# An antibody Fv against ribosomal protein bS16

The site on small ribosomal subunit protein bS16 poses a mixed chemical problem. Tyrosines, prolines and a methionine offer greasy surface, but they lie among arginines, lysines and a glutamate. A binder has to cover the former without stranding the charges around them.

Target sequence: MAVRIRLRRMGAKKRPYYRLVVADSRVPRDGSYIEAIGSYDPMTEPAVIKVDVEKALLWLSRGAQPSDSARQVLEKAGVLEKYKSGTAAGSGEEGEQNGALAGAGAQDGGTN

Starting Fv: VH: QVQLQESGPGLVAPSQSLSITCTVSGFSLTDYAVNWVRQPPGKGLEWLGMILDVGITNYNSALKSRLSISKDNSKSQVFLKMNSLHTDDTARYYCARRRKRSLLYWGQGTTLTVSS VL: DIVLTQSPASLSASVGETVTITCRASGNIDGHLAWYQQKQGKSPQLLVYSASKLADGVPSRFSGSGSGTQYSLKINSLQPEDFGSYYCQHMDIDTLTFGGGTKLEIK

A model of the two together, with the target as the first chain:
């Protein structure tokens, strides 16, 4: 049984966002999922990314396969770097991470 | 400084496929969404689709079966592909970068003519 | 999906007149509406965002207003450079919609 990490569209029309979820690969993309491990809001500038790093690392260690877009979310949250370094679940970079990590150039003068 | 520039084949026969490239500068595709918009001669603006910073794509539902948007972040290029062209697909094609809920930065557009 | 209906589809006016263009949304869009000007042969240019905020460099004779489903663009004291086409636009998380456009012609 293959398990995937996907982005699922959520929320009412007034507050739509994407949820980062773990799901059985046999389930439709908009179907049920096993667990929520984060969120992505593209409507802000910069986009807001939140990932439960401990849960994400655990599922990756269990062989969960992220979709291309979920992989980019995990990369921007620093999860993939931690996974490659062998950082254990519970090393504790839980919480929010703004999507402007790569885009916070000195020219923009942005502060997060 | 933010710039976008479209390039495409100019003329294509019906039933063939379109491929247009949007080359961007002054920003990273990993940070901003890009939208595709077309305008038939003498007509209004029609949104085709978007690609988000993390690569999620969304399409105009009327055209979804024929459209594909992709990008190469390292080359600063966004690609629009459209299959099964009709003469009604003759239009000027633009790419534009989102700023909040609007499109502030536009390319010059490139004209596609679909004709036998 | 939200549908935007602009009116009028075309409008003739003289330099110095004041005109109003309207945009009606099929559902509440909560002020998330933009206006664009397009001169013949050129790319669209953002005039107004968030219903009423002027983009940088846009003359103060332009103003946007409205809420809910009803929005307007007003152009005071028309100048020769104001003639062209105008579009309203709404964007949601997964869609973007333009109004049908309004062609503003010199009388």
């Amino acid at each position: 049984m293959a398990v995937r990490i996907r982005l699922r569209r959520m929320g009412a029309k007034k507050r739509p966002y994407y949820r980062l979820v773990v799901a059985d690969s046999r389930v439709p993309r908009d179907g049920s999922y096993i667990e929520a491990i984060g969120s992505y809001d593209p409507m802000t500038e910069p986009a807001v990314i939140k990932v439960d790093v401990e849960k994400a690392l655990l599922w990756l260690s269990r062989g969960a396969q992220p979709s291309d877009s979920a992989r980019q979310v995990l990369e921007k949250a620093g999860v993939l770097e931690k996974y490659k370094s062998g950082t254990a679940a519970g090393s504790g970079e839980e919480g929010e991470q703004n999507g402007a990590l790569a885009g916070a150039g000195a020219q923009d003068g942005g502060t997060n | 400084q933010v710039q976008l520039q479209e390039s495409g084949p100019g003329l294509v026969a019906p039933s063939q496929s379109l491929s247009i490239t949007c080359t961007v500068s002054g920003f990273s595709l990993t940070d901003y969404a890009v939208n595709w918009v077309r305008q038939p001669p003498g007509k209004g603006l029609e949104w085709l689709g978007m690609i988000l910073d993390v690569g999620i794509t969304n399409y105009n539902s009327a055209l979804k079966s024929r459209l594909s948007i992709s990008k190469d972040n390292s080359k600063s290029q966004v690609f629009l592909k459209m299959n099964s062209l009709h003469t009604d697909d003759t239009a000027r094609y633009y790419c534009a970068r989102r700023r909040k809920r609007s499109l502030l930065y536009w390319g010059q557009g490139t004209t596609l003519t679909v004709s036998s | 999906d939200i549908v935007l209906t602009q009116s009028p589809a075309s409008l003739s006016a003289s330099v110095g007149e004041t005109v109003t263009i309207t945009c009606r949304a099929s559902g509440n869009i909560d002020g998330h509406l933009a206006w664009y000007q397009q001169k013949q042969g050129k790319s669209p240019q953002l005039l107004v965002y968030s219903a009423s905020k002027l983009a940088d460099g846009v003359p103060s004779r332009f103003s946007g207003s409205g809420s809910g489903t009803q929005y307007s663009l007003k152009i005071n004291s028309l100048q020769p450079e104001d003639f062209g086409s105008y579009y309203c636009q709404h964007m949601d998380i997964d869609t973007l919609t333009f109004g049908g456009g309004t062609k503003l012609e010199i009388k």

All structures and outcomes here are computational predictions, and none has been measured. Numbering runs sequentially along each chain. Binder residues are marked VH or VL, and unmarked residues belong to the target.

At the start, VH CDR2 lies against Tyr40 and the helix bearing Gln72 and Lys76. VH CDR3 meets the loop from Pro42 to Glu45, and VL CDR3 reaches Arg9, Tyr17 and Tyr18. Each round changes the template, meaning the best design so far, and is ranked against it.

## VL CDR3 and the Arg9 patch

Round 1 makes VL Ile93→Val, which ranks better and becomes the template. The isoleucine packs against Arg9, Pro16, Tyr17, Tyr18, Pro42 and Met43. Valine, a methyl group smaller, lets go of the tyrosines and keeps the rest. It may fit more comfortably, though the contacts alone do not explain the gain.

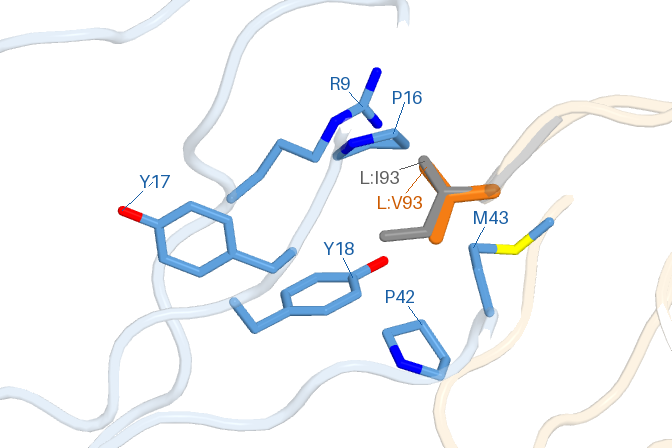
VL Ile93→Val among Arg9, Pro16, Tyr17, Tyr18, Pro42 and Met43, with the old side chain gray, the new one orange and target residues blue. The close-ups each come from a single predicted structure, whose polar contacts are dashed; the description keeps to bonds found in a majority of the models.

Round 2, VH Asn58→Ala/VH Arg99→Phe/VL Asp94→Glu, also ranks better, and all three changes are carried forward. The longer VL Glu94 keeps the salt bridge to Arg9 and adds a hydrogen bond to Tyr18, which VH Asn58 had only grazed. VH Phe99 gives up the arginine's salt bridge to Glu45. The pose shifts, letting VH Arg101 hydrogen-bond to Tyr17 and VL Val93 pack on Tyr18. The glutamate's reach is an attractive explanation, but it is not isolated.

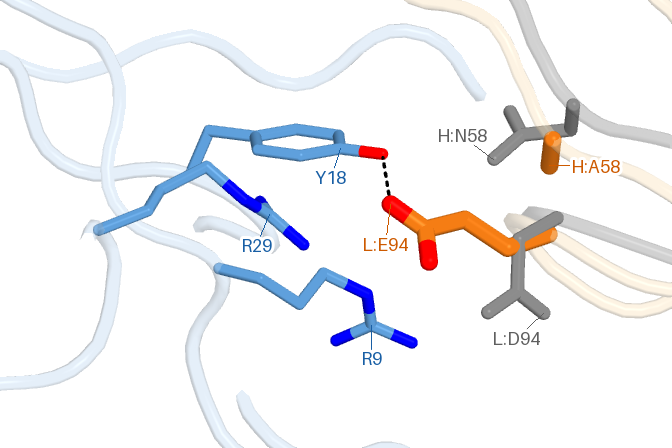
VL Asp94→Glu and VH Asn58→Ala with Arg9, Tyr18 and Arg29.

## VH CDR2 and the Tyr40 face

In round 3, VH Asp31→Glu/VH Leu52→Tyr/VH Asp53→Trp/VH Phe99→Tyr ranks far worse. VH Trp53 still hydrogen-bonds to Tyr40 and spreads over Ala47, Ile49 and the helix, but the aspartate's salt bridge to Lys76 is gone. VH Val54 stops packing on Gln72 and Val73, and VH Tyr52 lacks the leucine's contact with Tyr18. The added bulk seems a poor trade for a charge pair and a settled loop.

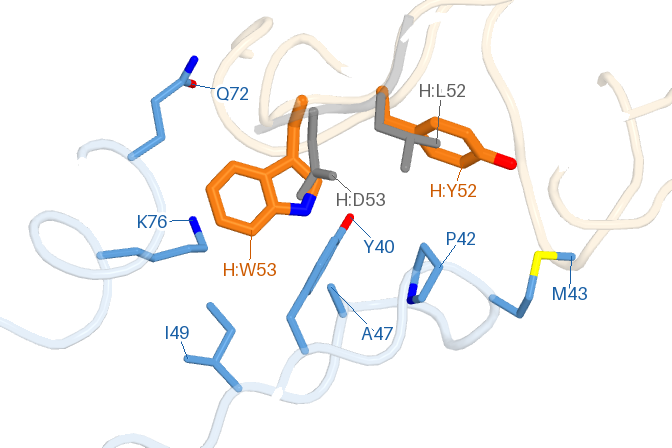
VH Asp53→Trp and VH Leu52→Tyr with Tyr40, Pro42, Met43, Ala47, Ile49, Gln72 and Lys76.

Round 4 tries VH Asp31→Lys/VH Leu52→Lys/VH Val54→Ile/VH Arg98→Gln and ranks worse. VH Lys52 and VH Ile54 keep their predecessors' packing partners, while VH Gln98 loses the arginine's hydrogen bond to the Pro42 backbone. That loss may matter, as may placing lysines against the nonpolar surface of Tyr18 and Pro42 and near the positive Lys76.

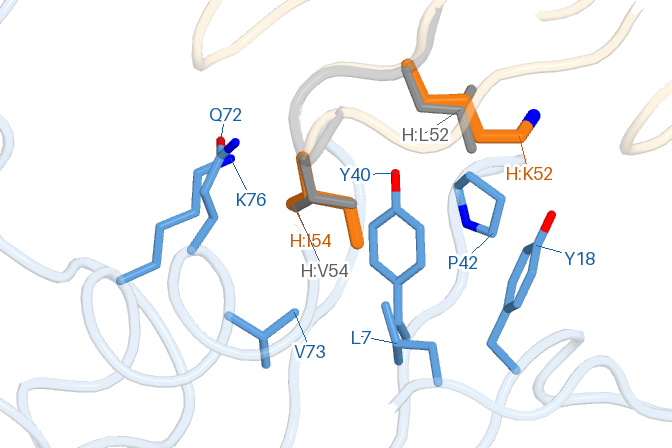
VH Val54→Ile and VH Leu52→Lys with Tyr18, Tyr40, Pro42, Gln72 and Val73, the old binder laid onto the new pose.

The round 5 design, VH Asp31→Ala/VH Asp53→Thr/VL Asp92→Tyr, ranks far worse. VH Thr53 preserves the hydrogen bond to Tyr40 but has no charge to offer Lys76. VL Tyr92 finds Lys14, while VL Val93 slips off Arg9 and Tyr17. Large and small replacements for VH Asp53 have now both accompanied a steep fall, which suggests that its charge matters, although neither came alone.

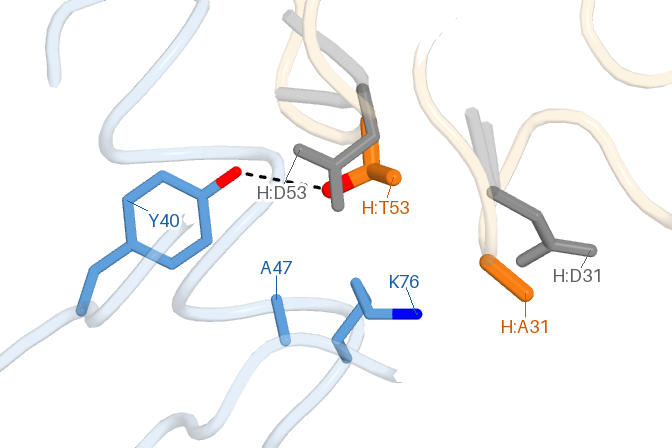
VH Asp53→Thr and VH Asp31→Ala with Tyr40, Ala47 and Lys76.

## The CDR3 loops and their neighbours

Round 6 is the single change VL Val93→Leu, and it ranks worse. Leucine adds Pro16 and Pro42 to the valine's partners, but the pose shifts and VH Arg101 loses its hydrogen bond to Tyr17. In this setting, the extra packing apparently does not pay for the rearrangement.

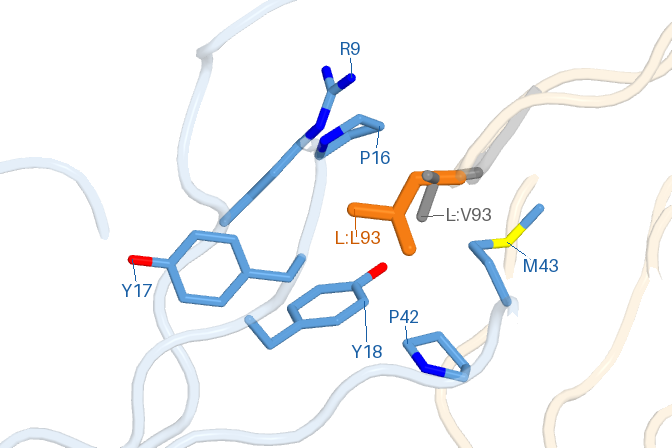
VL Val93→Leu with Arg9, Pro16, Tyr17, Tyr18, Pro42 and Met43.

With VH Gly55→Pro/VH Phe99→Gln/VH Lys100→Tyr/VH Arg101→Leu, round 7 ranks far worse. VH Pro55 gains contact with Asp68, Ser69 and Gln72, and VH Tyr100 retains the backbone hydrogen bond to Glu45. VH Leu101 still packs on Met43 and removes a positive charge from beside Arg15, but it cannot hydrogen-bond to Tyr17. VL Val93 also leaves Arg9, Tyr17 and Tyr18, so the damage may extend across both chains.

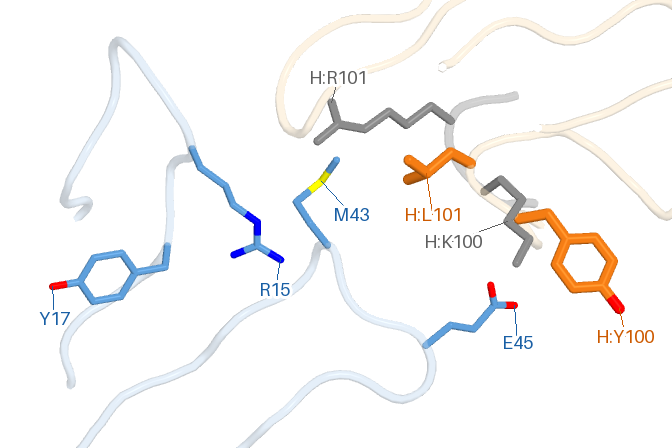
VH Arg101→Leu and VH Lys100→Tyr with Arg15, Tyr17, Met43 and Glu45.

Round 8 brings VH Val54→Pro/VH Thr57→Leu/VL Val93→Phe and ranks far worse. The complex cannot be placed reliably, so there are no new contacts to read. Both valines had been packed against the target. Proline could distort VH CDR2 and phenylalanine could crowd VL CDR3, but these are guesses.

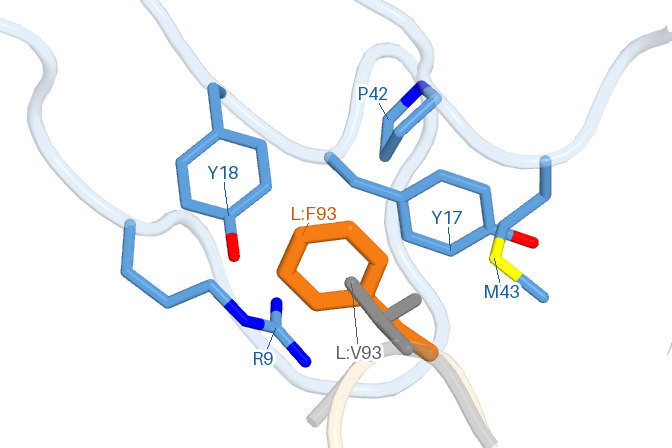
VL Val93→Phe with Arg9, Tyr17, Tyr18, Pro42 and Met43, the variant laid onto the earlier design's pose.

In round 9, VH Leu52→Phe/VH Val54→Ile/VH Arg98→Leu ranks worse. VH Phe52 extends to Met43, and VH Ile54 touches the same residues as valine. VH Leu98 cannot hydrogen-bond to the Pro42 backbone and loses touch with the target, and VH Lys100 loses its backbone bond to Glu45. As in round 4, a weaker polar hold on this loop is a plausible cause, though both rounds also share VH Ile54.

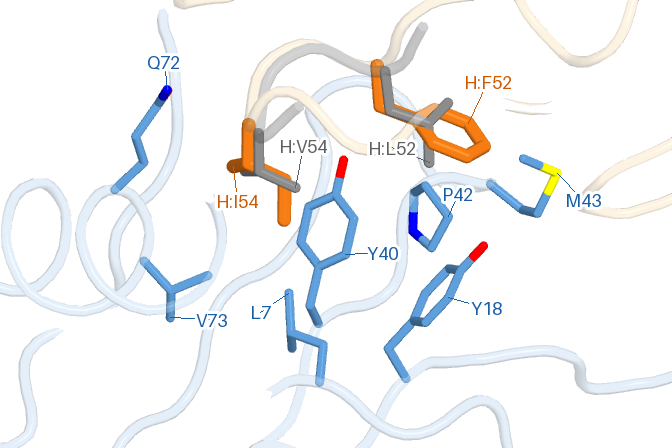
VH Val54→Ile and VH Leu52→Phe with Tyr18, Tyr40, Pro42, Met43, Gln72 and Val73.

Round 10 combines VH Asp31→Lys/VH Val54→Thr/VH Arg101→Val/VL Val93→Phe, and the result ranks far worse. VH Thr54 hydrogen-bonds to Tyr40 but abandons Gln72 and Val73. VH Val101 hardly reaches Met43 and makes no bond to Tyr17. VL Phe93 stretches to Gly11 and Ala12, which evidently does not make up for the losses.

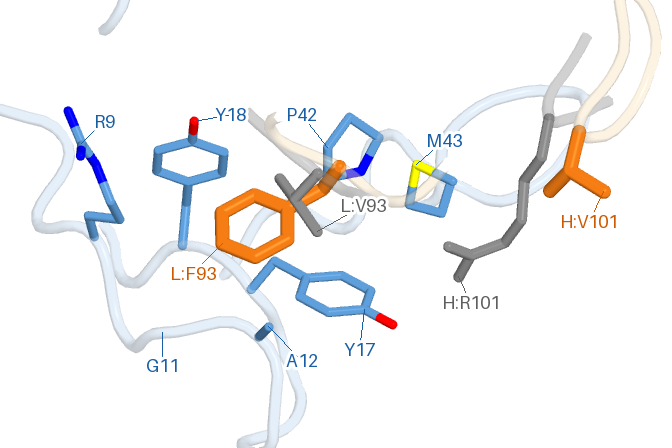
VL Val93→Phe and VH Arg101→Val with Arg9, Gly11, Ala12, Tyr17, Tyr18 and Met43.

## Contacts at Lys76 and Met43

VH Thr30→Ser, in round 11, ranks about the same, and the template keeps threonine. Either residue hydrogen-bonds to Lys76 through its backbone, which probably explains why the missing methyl makes little difference.

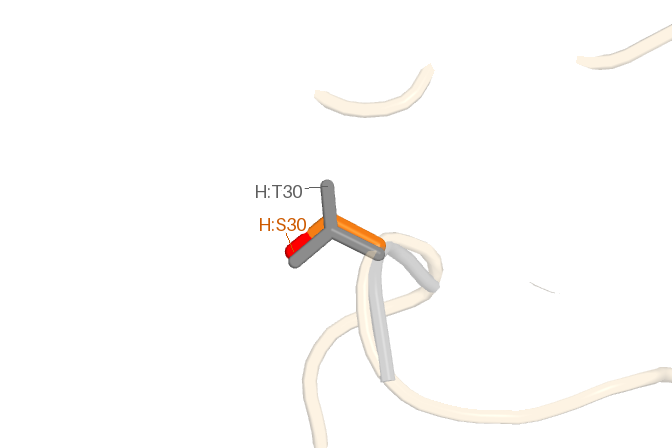
VH Thr30→Ser, with the old binder laid onto the new pose and no target residue close enough to draw.

Round 12 makes VH Arg101→Ala alone, which ranks far worse. Alanine only brushes Met43 and loses the hydrogen bond to Tyr17, and VL Val93 comes off that tyrosine too. The arginine is therefore valuable despite its proximity to Arg15. Since leucine kept the Met43 contact in round 7 and that design also fell, length and a polar tip may both count.

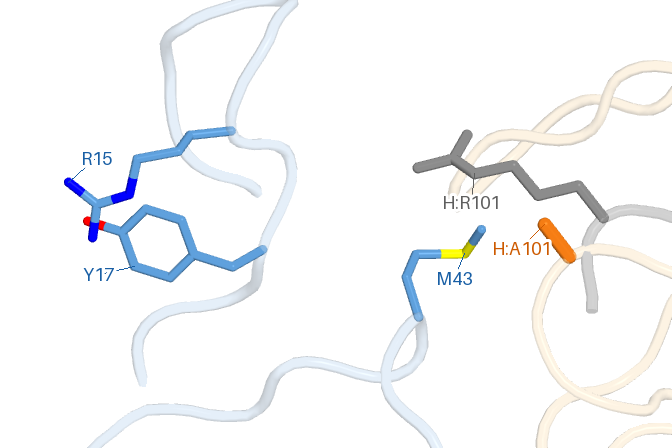
VH Arg101→Ala with Arg15, Tyr17 and Met43.

## The Lys13–Lys14 loop and Glu45

Round 13, VH Arg98→Gln/VL Asp30→Tyr/VL Met91→Arg/VL Val93→Leu, ranks better and becomes the template. In VL CDR1, the aspartate had scarcely reached Lys13, whereas VL Tyr30 packs on Lys13 and Lys14, whose long aliphatic stems suit a ring. VL Arg91 settles against Met43, and VL Leu93 trades Met43 for Pro16 and Pro42. This time VH Gln98 keeps the bond to the Pro42 backbone. VH Tyr32 gains a hydrogen bond to Glu45, while VH Lys100 loses its own and VH Arg101 loses its bond to Tyr17.

No single change can take the credit. VL Leu93 ranked worse alone and VH Gln98 appeared in a worse design, so their surroundings seem to matter.

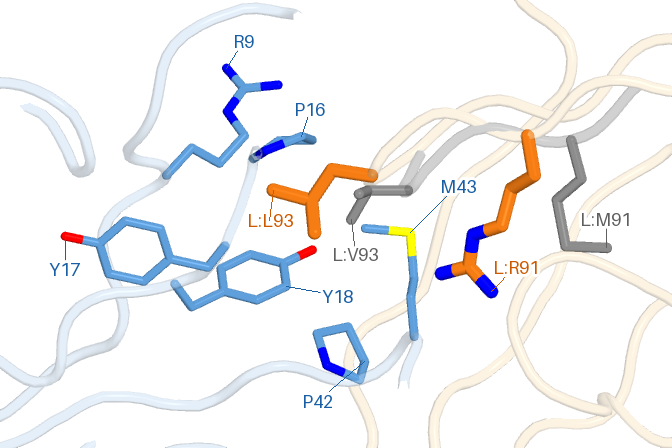
VL Val93→Leu and VL Met91→Arg with Arg9, Pro16, Tyr17, Tyr18, Pro42 and Met43.

In round 14, VH Tyr32→Ala leaves the ranking essentially unchanged and is not kept. The hydrogen bond and packing with Glu45 both disappear, while VH Leu52 picks up Tyr40. The tyrosine's contact looks convincing but appears dispensable, perhaps because water serves this glutamate about as well.

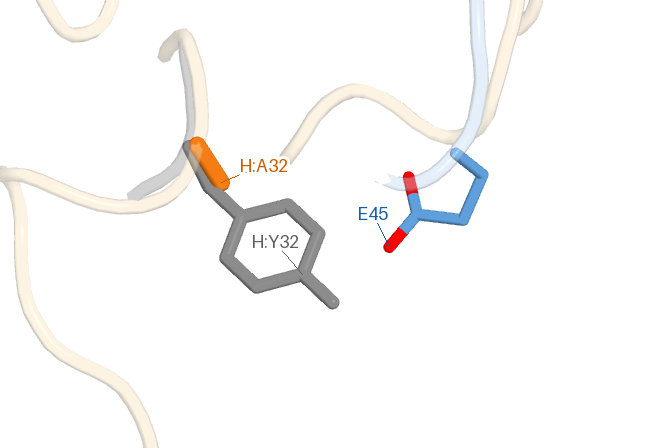
VH Tyr32→Ala with Glu45.

Round 15 tries VH Tyr32→His/VL Tyr30→Asp/VL Arg91→Tyr and ranks worse, so the template stands. VH His32 barely reaches Glu45, VL Asp30 holds Lys14 but not Lys13, and VL Tyr91 still packs on Met43. Elsewhere, VH Gln98 loses its Pro42 bond and VL Leu93 leaves Arg9. Because the VH tyrosine proved dispensable, suspicion falls mainly on the VL changes, which this round cannot separate.

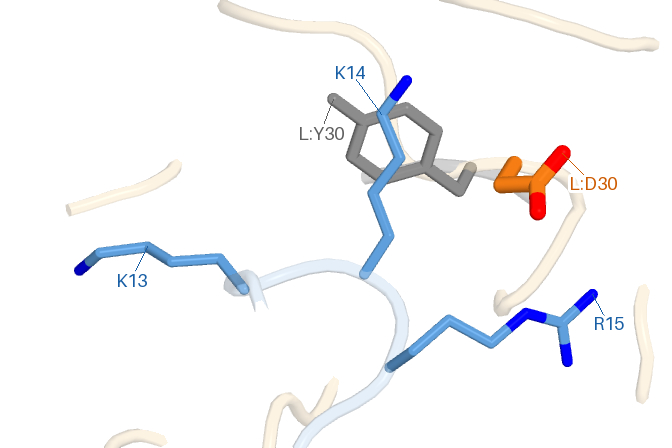
VL Tyr30→Asp with Lys13, Lys14 and Arg15.

## The interface as a whole

The best design is the one from round 13. It ranks far better than the start, with a confidently predicted interface, and carries VH Asn58→Ala/VH Arg98→Gln/VH Arg99→Phe/VL Asp30→Tyr/VL Met91→Arg/VL Ile93→Leu/VL Asp94→Glu.

Final Fv: VH: QVQLQESGPGLVAPSQSLSITCTVSGFSLTDYAVNWVRQPPGKGLEWLGMILDVGITAYNSALKSRLSISKDNSKSQVFLKMNSLHTDDTARYYCARQFKRSLLYWGQGTTLTVSS VL: DIVLTQSPASLSASVGETVTITCRASGNIYGHLAWYQQKQGKSPQLLVYSASKLADGVPSRFSGSGSGTQYSLKINSLQPEDFGSYYCQHRDLETLTFGGGTKLEIK

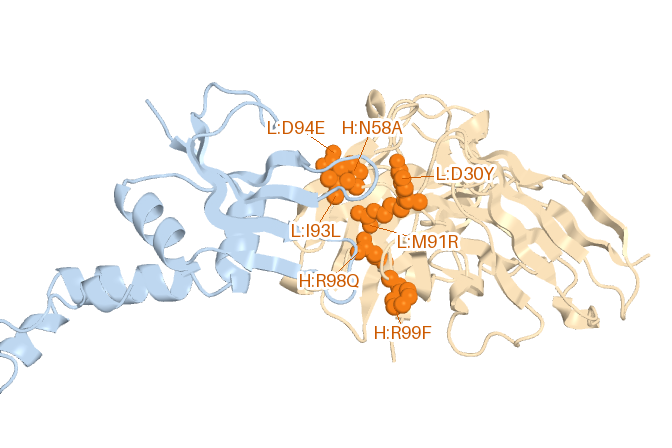
The whole final complex, with the target pale blue, the binder pale orange and side chains that differ from the start as orange spheres.

The predictions favor acids facing the target's basic residues: VH Asp53 at Lys76 and Tyr40, and VL Glu94 at Arg9, Arg29 and Tyr18. Between them, they favor moderate aliphatic side chains, with VH Leu52, VH Val54 and VH Ile56 covering Tyr18, Tyr40, Pro42 and the helix. VL position 93 suits valine or leucine, depending on its neighbours.

At the Pro42–Met43 loop, they favor a hydrogen-bond donor at VH position 98 and, most clearly, arginine at VH position 101. VL Tyr30 against the lysines and VL Arg91 against Met43 are supported only in combination. VH Thr30 tolerates serine, and VH Tyr32 tolerates alanine.

The predictions argue against shortening VH Arg101. On evidence from combined changes, they also disfavor removing the charge of VH Asp53, putting proline in VH CDR2, and placing aromatic rings at VH position 52 or VL position 93. On this site, touching more of the target is often not enough to improve predicted binding.